User: The target is the Pentacotripeptide-repeat region of PRORP domain-containing protein from Triticum aestivum.

Target sequence: MFFYPVINDMCKGKVEEAQDIFDFILGIGQRPDVTMYNSLMDGYCLVGKVEEALRVLDAMKSAGLQPDAITYAILLNGYCKIGKITDGLSLFREMSLSGVKPTTIMYNIILDGLFCSGRTVSAKEKFNTMVESGLPVDVRTYNIVLCGLYKNNCIGEAIELFKKLRAMNMKIDVTILNTMISLMFKNRRIE

Starting binder: MSSSDDEDARLESKLERLLEALEDLMYDYVSNGGEENDEEYFEILKELYDVVIDLIAEARRRRRR

Co-folded model of the target and the binder:
């Protein structure tokens, strides 16, 4: 019997019930796959219980399964959503040491978390690392960085980044426009 | 009558509000002398203005179908 659809639905709403079903599956000798472990971890992260999600990670490893990029993205997002960016950075480092390559999505999560916590220097360093790694830097990344620079009062740096975007002929979406117009109000030359 | 027509109308409305904000900023710049040696500030406003105008025109073209 395949329980994945049932567990996935329950993890979205009632992670404790999903845990009970997961334990029942183990008790009848079934072996959950990485997807099933990821769904349970995501369920715990959605309710802010990242430490429980880490215990599920340990159980997955003990079962001989290897965490994948989705596993780390779930946990990383979980940490950043509850404001534990330092723990998120430690997890990001662990992922890299385990041989799982960072993705654009993971960088976007980290960058947003760093800017939201006011760690502007670290965020800029991470962005530079991302660019140097050759990963695609997309419109969402630029939105995160521009908005982060604006919110942290790095007006000059935000303007310079916008100029680079224009020089690259990158398409400017409504979110970037809104950020830049807000920034120009803040940087108004009246007086 | 499609949902894309409604989305284009909402996008056009948002862009028109952004255009109004830009016009206010540009008016304030000119009204306050504009010579506070900030030609770069005004050039950026003009670039944003051009982008918004182009996007409004694109949204209007899509709605004609």
């Amino acid at each position: 019997m395949f329980f994945y659809p049932v567990i996935n639905d329950m993890c979205k709403g009632k992670v404790e019930e999903a845990q009970d079903i997961f334990d029942f599956i183990l008790g009848i000798g079934q072996r959950p796959d990485v997807t099933m472990y990821n769904s349970l971890m995501d369920g715990y992260c959605l309710v802010g219980k990242v430490e429980e999600a880490l215990r599920v990670l340990d159980a997955m490893k003990s079962a001989g399964l290897q965490p994948d990029a989705i596993t780390y993205a779930i946990l990383l997002n979980g940490y950043c959503k509850i404001g534990k960016i330092t723990d998120g950075l430690s997890l990001f480092r662990e992922m890299s040491l385990s041989g799982v390559k960072p993705t654009t999505i993971m960088y976007n999560i980290i960058l947003d978390g760093l800017f939201c916590s006011g760690r502007t220097v670290s965020a800029k360093e991470k962005f530079n690392t991302m660019v140097e790694s050759g990963l695609p830097v997309d419109v969402r990344t630029y939105n995160i960085v521009l908005c982060g620079l604006y919110k942290n009062n790095c007006i000059g740096e935000a303007i310079e980044l916008f100029k680079k975007l224009r020089a690259m002929n990158m398409k400017i979406d409504v979110t970037i426009l809104n950020t830049m117009i807000s920034l120009m109000f803040k940087n108004r030359r009246i007086e | 009558m499609s949902s894309s027509d409604d989305e284009d109308a909402r996008l056009e409305s948002k862009l028109e509000r952004l255009l109004e904000a830009l016009e206010d900023l540009m008016y304030d710049y000119v009204s306050n002398g504009g010579e506070e040696n900030d030609e770069e500030y005004f050039e950026i406003l003009k670039e944003l203005y051009d982008v918004v105008i182009d996007l409004i025109a694109e949204a209007r073209r899509r709605r004609r179908r």

All structures and effects of edits here are computed predictions, not measurements.

What does the binder edit L22F do?

Model: Predicted binding is much weaker. Leu22, in the binder's first helix, rests against the target's Ile181, and with phenylalanine there the binder has no reliable placement. The aromatic ring may be too bulky for that space.

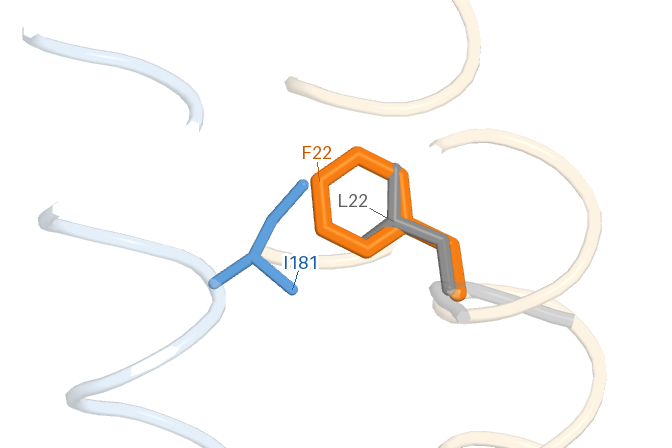
L22F overlaid on the earlier pose beside target Ile181, with the old side chain gray, the new one orange and target residues blue. Each close-up shows one of several predicted models, with close polar atoms joined by dashes; some don't hold up in repeat predictions, and the text doesn't count them.

User: What about E40A?

Model: It is expected to hurt. Glu40, in the binder's second helix, forms a salt bridge with target Lys163, though it also lies near the like-charged target Glu160. Alanine makes no lasting contact, and the binder's Asn32 and Asp38 lose their contacts with target Ile190 and Arg189, respectively. The cost could come from any of these losses.

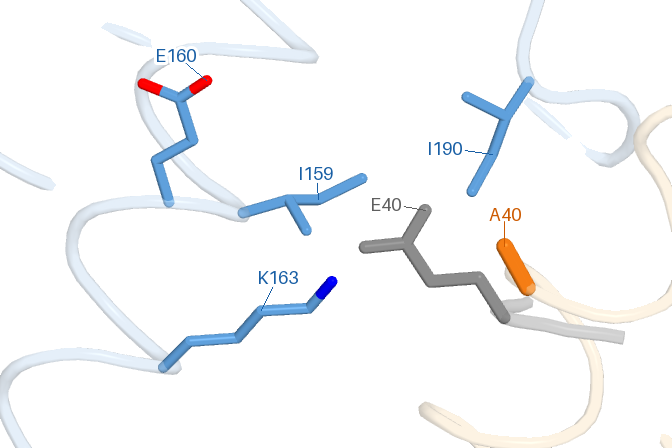
E40A with target Ile159, Glu160, Lys163 and Ile190.

User: How do L48S and L55V fare together?

Model: They are expected to hurt badly. On the second helix, binder Leu48 lies against target Phe162 and Met180, while Leu55 only grazes target Ile172 and Leu177. The new design has no dependable bound arrangement. A small polar serine probably covers that hydrophobic patch poorly, although the edits cannot be judged separately.

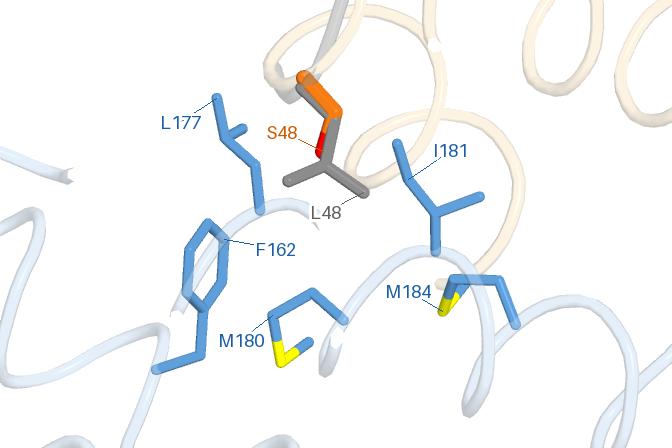
L48S overlaid on the earlier pose, with target Phe162, Leu177, Met180, Ile181 and Met184.

User: And A21F with V51Q?

Model: Predicted binding is far weaker. Binder Ala21 touches target Phe185, and Val51 meets target Ile172 and Leu177; after the edits, the binder's position is uncertain. Crowding by the new ring or a polar amide against hydrophobic side chains could be responsible. The starting binder remains the best design so far.

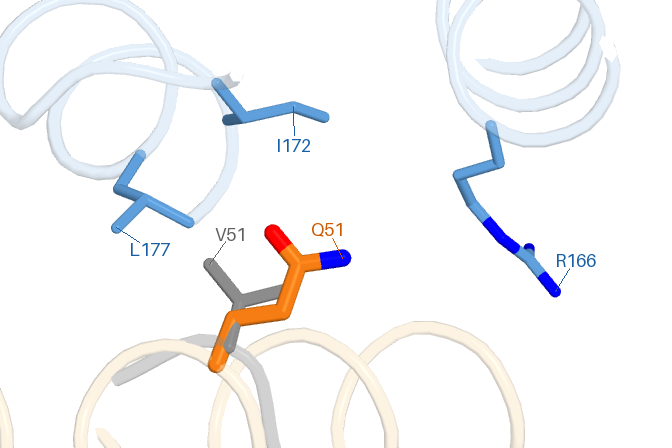
V51Q with target Arg166, Ile172 and Leu177.

User: What happens with L22V and E47D?

Model: This pair is expected to help. The smaller binder Val22 keeps leucine's contact with target Ile181. On the second helix, Glu47 only brushes target Phe162 and Arg166, whereas Asp47 sits against that arginine and forms a salt bridge. The shorter acid may position its charge better, though valine could also contribute. Both edits carry forward into the best design so far.

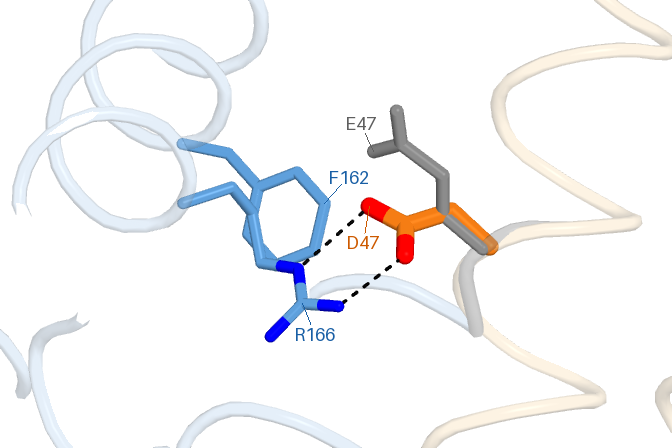
E47D with target Phe162 and Arg166.

User: What do L25N and E40R do to that design?

Model: They make predicted binding much weaker. Binder Leu25, in the first helix, spans target Met184, Phe185 and Arg188, and Glu40 pairs with target Lys163. No convincing complex emerges with the edits. Asparagine gives up hydrophobic surface and arginine puts a positive charge near the lysine, so either might be to blame.

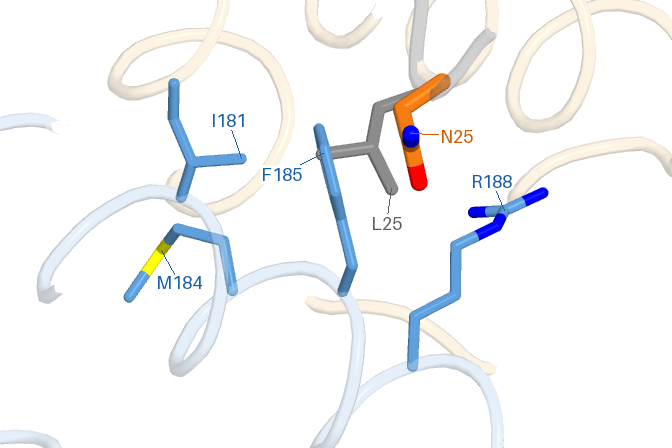
L25N with target Ile181, Met184, Phe185 and Arg188.

User: How about A21V with L25W?

Model: These are expected to hurt greatly. Binder Ala21 and Leu25 sit a helical turn apart, both against target Phe185. With both enlarged, the binder cannot be placed with confidence, perhaps because two bulkier neighbors crowd the same ring.

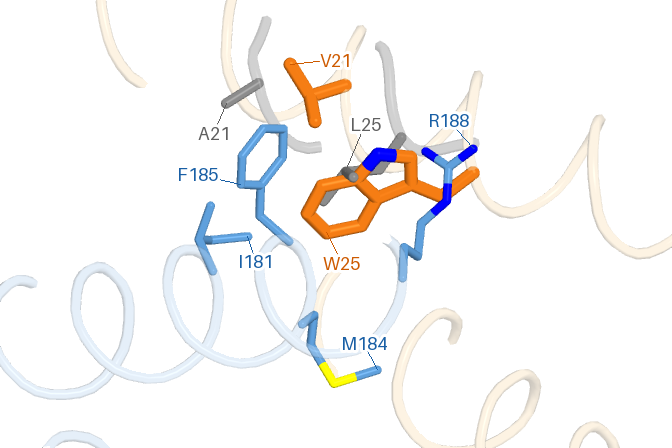
L25W and A21V with target Ile181, Met184, Phe185 and Arg188.

User: What does A21D do alone?

Model: Predicted binding is stronger. Binder Asp21 lies against target Phe185 just as alanine does, and no new salt bridge or hydrogen bond appears, so the contacts do not explain the gain. A21D joins L22V and E47D in the best design so far.

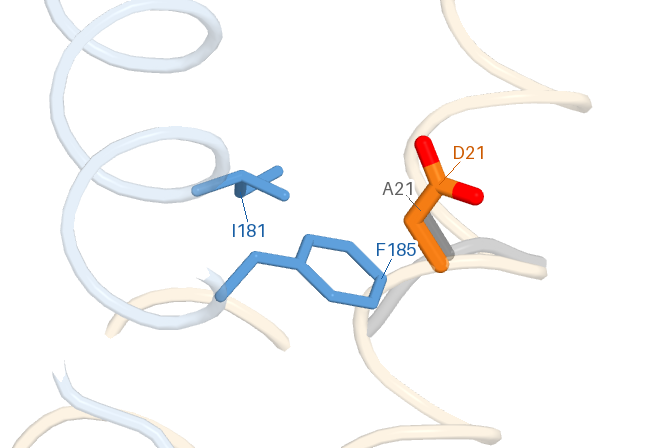
A21D with target Ile181 and Phe185.

User: And D21E with E36M?

Model: That combination is expected to hurt. Binder Glu21 retains the charge and the contact with target Phe185, while position 36, in the binder's loop, has no persistent target contact as either residue. The longer acid may fit less well, but the contacts leave the cause open. Asp21 stays.

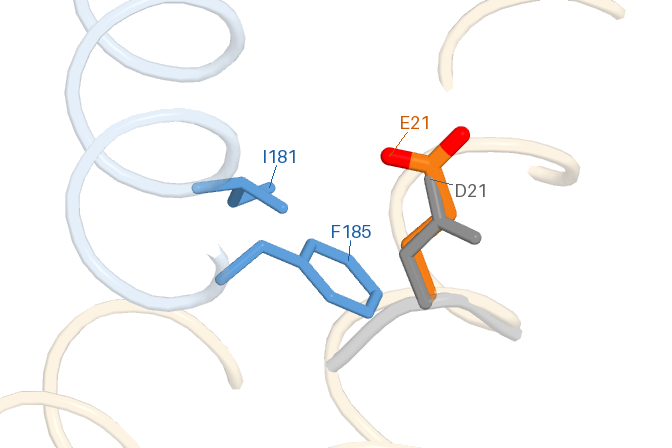
D21E with target Ile181 and Phe185.

User: What comes of V51L and L55N?

Model: Together they give stronger predicted binding. Binder Leu51 keeps valine's contacts with target Ile172 and Leu177 and also reaches target Phe162 and Arg166. Binder Asn55 stays against target Leu177, like the leucine it replaces, and adds a hydrogen bond to the backbone of target Ile172. Elsewhere, binder Lys14 gains contact with target Asn178, while binder Ile44 loses target Phe162.

Fuller packing by the longer side chain and the amide's hydrogen bond are both plausible contributors. The best design so far now includes both edits.

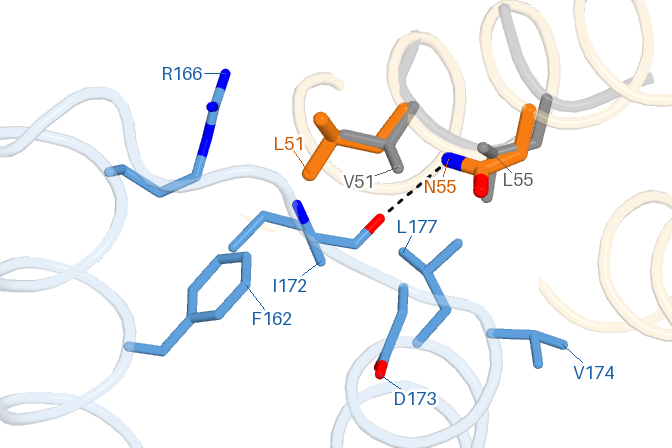
V51L and L55N with target Phe162, Arg166, Ile172, Asp173, Val174 and Leu177.

User: What is the effect of L11I?

Model: Predicted binding is about the same. Leu11, early in the binder's first helix, rests on target Val174, which isoleucine only skims. Binder Asp38 also regains a salt bridge with target Arg189. Either the two changes offset each other or close packing here seems to matter little. The edit is not kept.

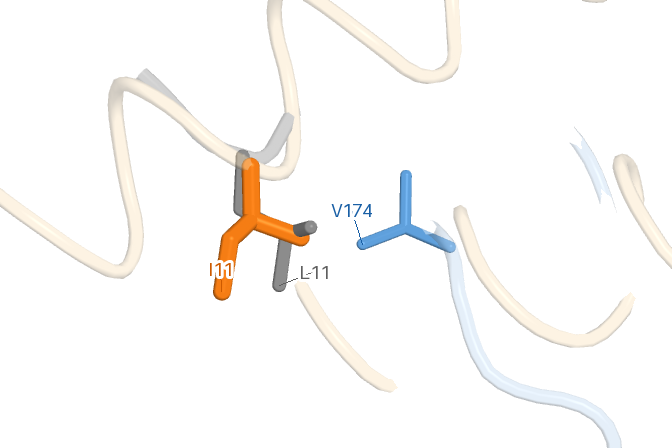
L11I with target Val174.

User: How does a design with L25P and E40P fare?

Model: Its predicted binding is far weaker. Binder Pro25 keeps target Phe185 but loses target Met184 and Arg188, and Pro40 lacks the salt bridge to target Lys163. Binder Leu48 picks up target Ile181, yet the binder's Lys14, Asp47 and Asn55 lose their packing against target Asn178, Arg166 and Leu177, respectively. Proline cannot donate a backbone hydrogen bond, so placing one in each helix may distort the whole binding face.

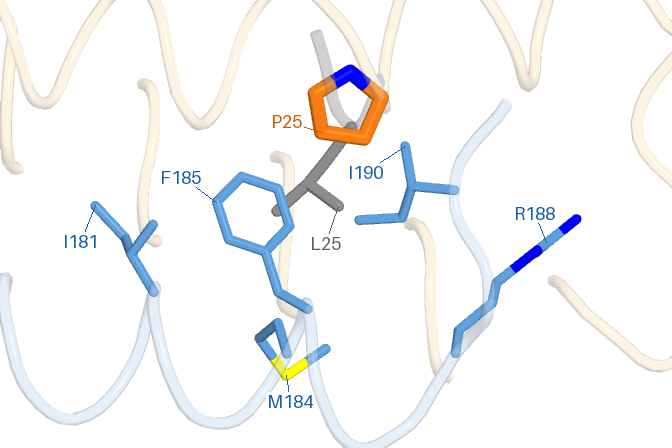
L25P with target Ile181, Met184, Phe185, Arg188 and Ile190.

User: What about D38Y and L48Y?

Model: They are expected to hurt severely. Binder Asp38, in the loop, has no stable target contact in the best design so far, whereas Leu48 sits against target Phe162 and Met180. With both tyrosines, no trustworthy pose is found. A large ring with a hydroxyl at position 48 seems the likelier problem, though that edit is not isolated.

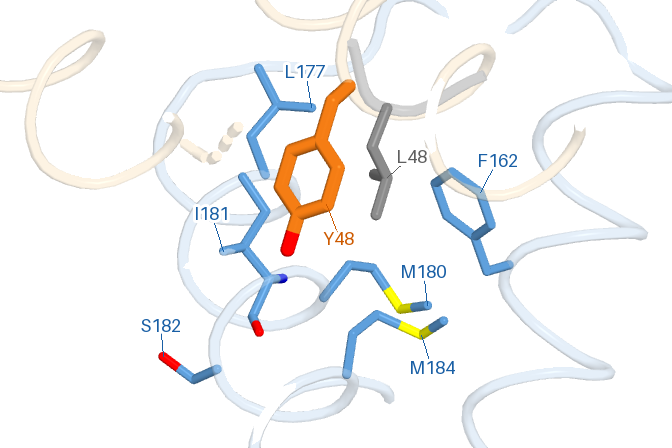
L48Y overlaid on the earlier pose, with target Phe162, Leu177, Met180, Ile181, Ser182 and Met184.

User: And I44N with L45F?

Model: Much weaker binding is predicted. The binder's Ile44 and Leu45, in the second helix, both touch target Met184, and Ile44 also meets target Ile159. The edited binder has no clear docking position. One edit adds polarity and the other bulk, and either could spoil the hydrophobic fit around the methionine.

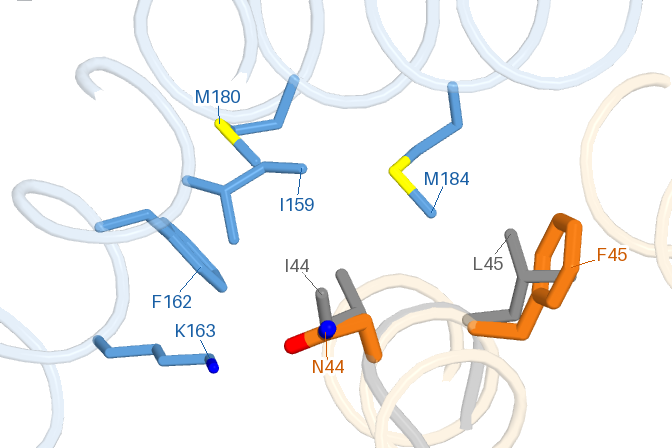
I44N and L45F overlaid on the earlier pose, with target Ile159, Phe162, Lys163, Met180 and Met184.

User: What do D28A and E40G do?

Model: They leave predicted binding essentially unchanged. Binder Ala28 loses aspartate's salt bridge with target Arg188, only brushing it and target Ile190. Gly40 loses the bridge to target Lys163 but also removes a like charge near target Glu160, and binder Asn32 gains contact with target Ile190. These changes may balance, which suggests that neither bridge is essential, despite the cost of E40A in the starting binder. Neither edit carries forward.

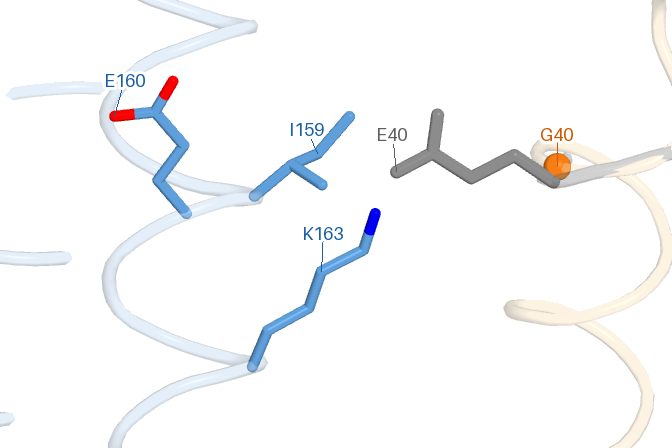
E40G with target Ile159, Glu160 and Lys163.

User: How about L18I and V22M?

Model: The pair is expected to hurt a great deal. Binder Leu18, in the first helix, reaches target Leu177, Asn178 and Ile181, but isoleucine keeps only the last. Met22 presses against target Ile181, which valine hardly reaches in the best design so far. The binder's Lys14, Leu15 and Leu25 also lose target Asn178, Val174 and Met184, respectively. Different branching at 18 or extra length at 22 may shift the helix.

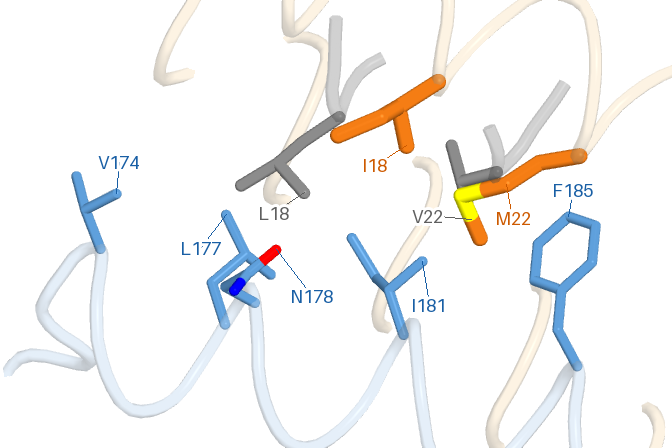
L18I and V22M with target Val174, Leu177, Asn178, Ile181 and Phe185.

User: What happens with L18F and D47N?

Model: Predicted binding weakens sharply. The binder adopts a different pose, with Phe18 against target Ile159, Phe162, Met180 and Met184 instead of leucine's partners. Neutral Asn47 loses the salt bridge with target Arg166 and only grazes target Ile181. The larger ring, the missing charge or both may disfavor the earlier arrangement.

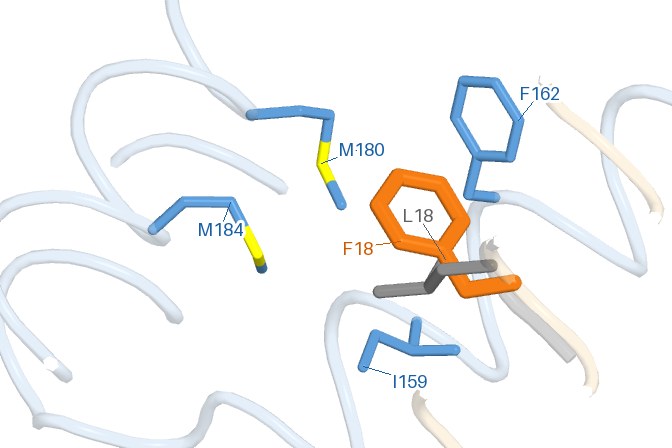
L18F, with the earlier binder overlaid on the new pose, beside target Ile159, Phe162, Met180 and Met184.

User: And L25I with E40R?

Model: This design is predicted to bind far more weakly. It has no reliable pose to replace the one in which binder Leu25 contacts target Met184, Phe185 and Arg188 and Glu40 pairs with target Lys163. Isoleucine is still hydrophobic but branches nearer the backbone, which may fit poorly. As with L25N, the accompanying charge reversal could also account for the loss.

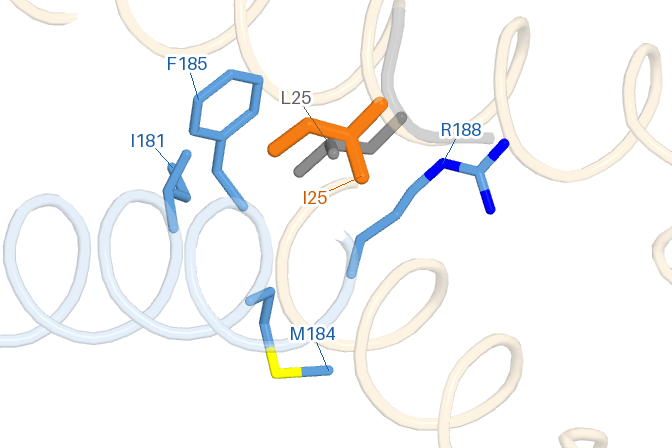
L25I with target Ile181, Met184, Phe185 and Arg188.

User: Which design is best overall?

Model: It carries A21D, L22V, E47D, V51L and L55N, and its predicted binding is much stronger than the starting binder's, with a confidently modelled interface.

Final binder: MSSSDDEDARLESKLERLLEDVEDLMYDYVSNGGEENDEEYFEILKDLYDLVIDNIAEARRRRRR

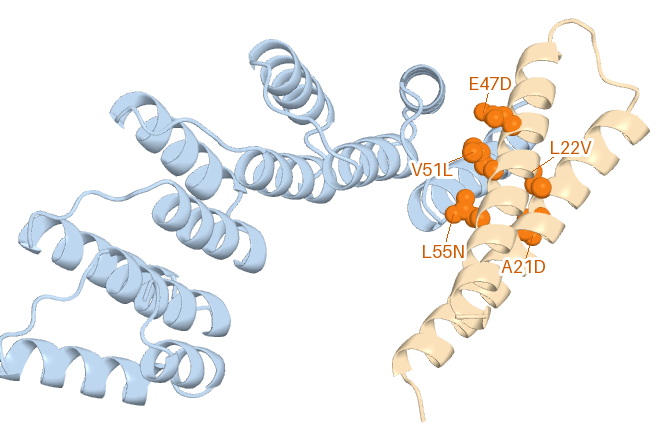
The final complex, with the target pale blue, the binder pale orange and side chains that differ from the start as orange spheres.

User: What does this target want from a binder?

Model: The predictions favor a core of medium-sized aliphatic side chains. The binder's Leu18 and Leu25 cover the target helix from Leu177 to Arg188, while its Ile44, Leu45, Leu48, Leu51 and Val52 cover target Ile159, Phe162, Ile172, Leu177, Met180 and Met184.

Around that core, they favor short polar residues on the binder: Asp47 paired with target Arg166, Asn55 bonded to the backbone of target Ile172, and Asp21 beside target Phe185, the only gain traced to a single edit. Binder Tyr41 also bonds to the backbone of target Met184, while the salt bridges from binder positions 28 and 40 appear more negotiable.

Predicted binding is weaker in binders with more bulk at 22, 45 or 48, polar residues at 44, 48 or 51, replacements for Leu18 or Leu25, alanine or arginine at 40, or prolines within the helices. Most of these edits come in pairs, so the combinations are more clearly worth avoiding than any one substitution.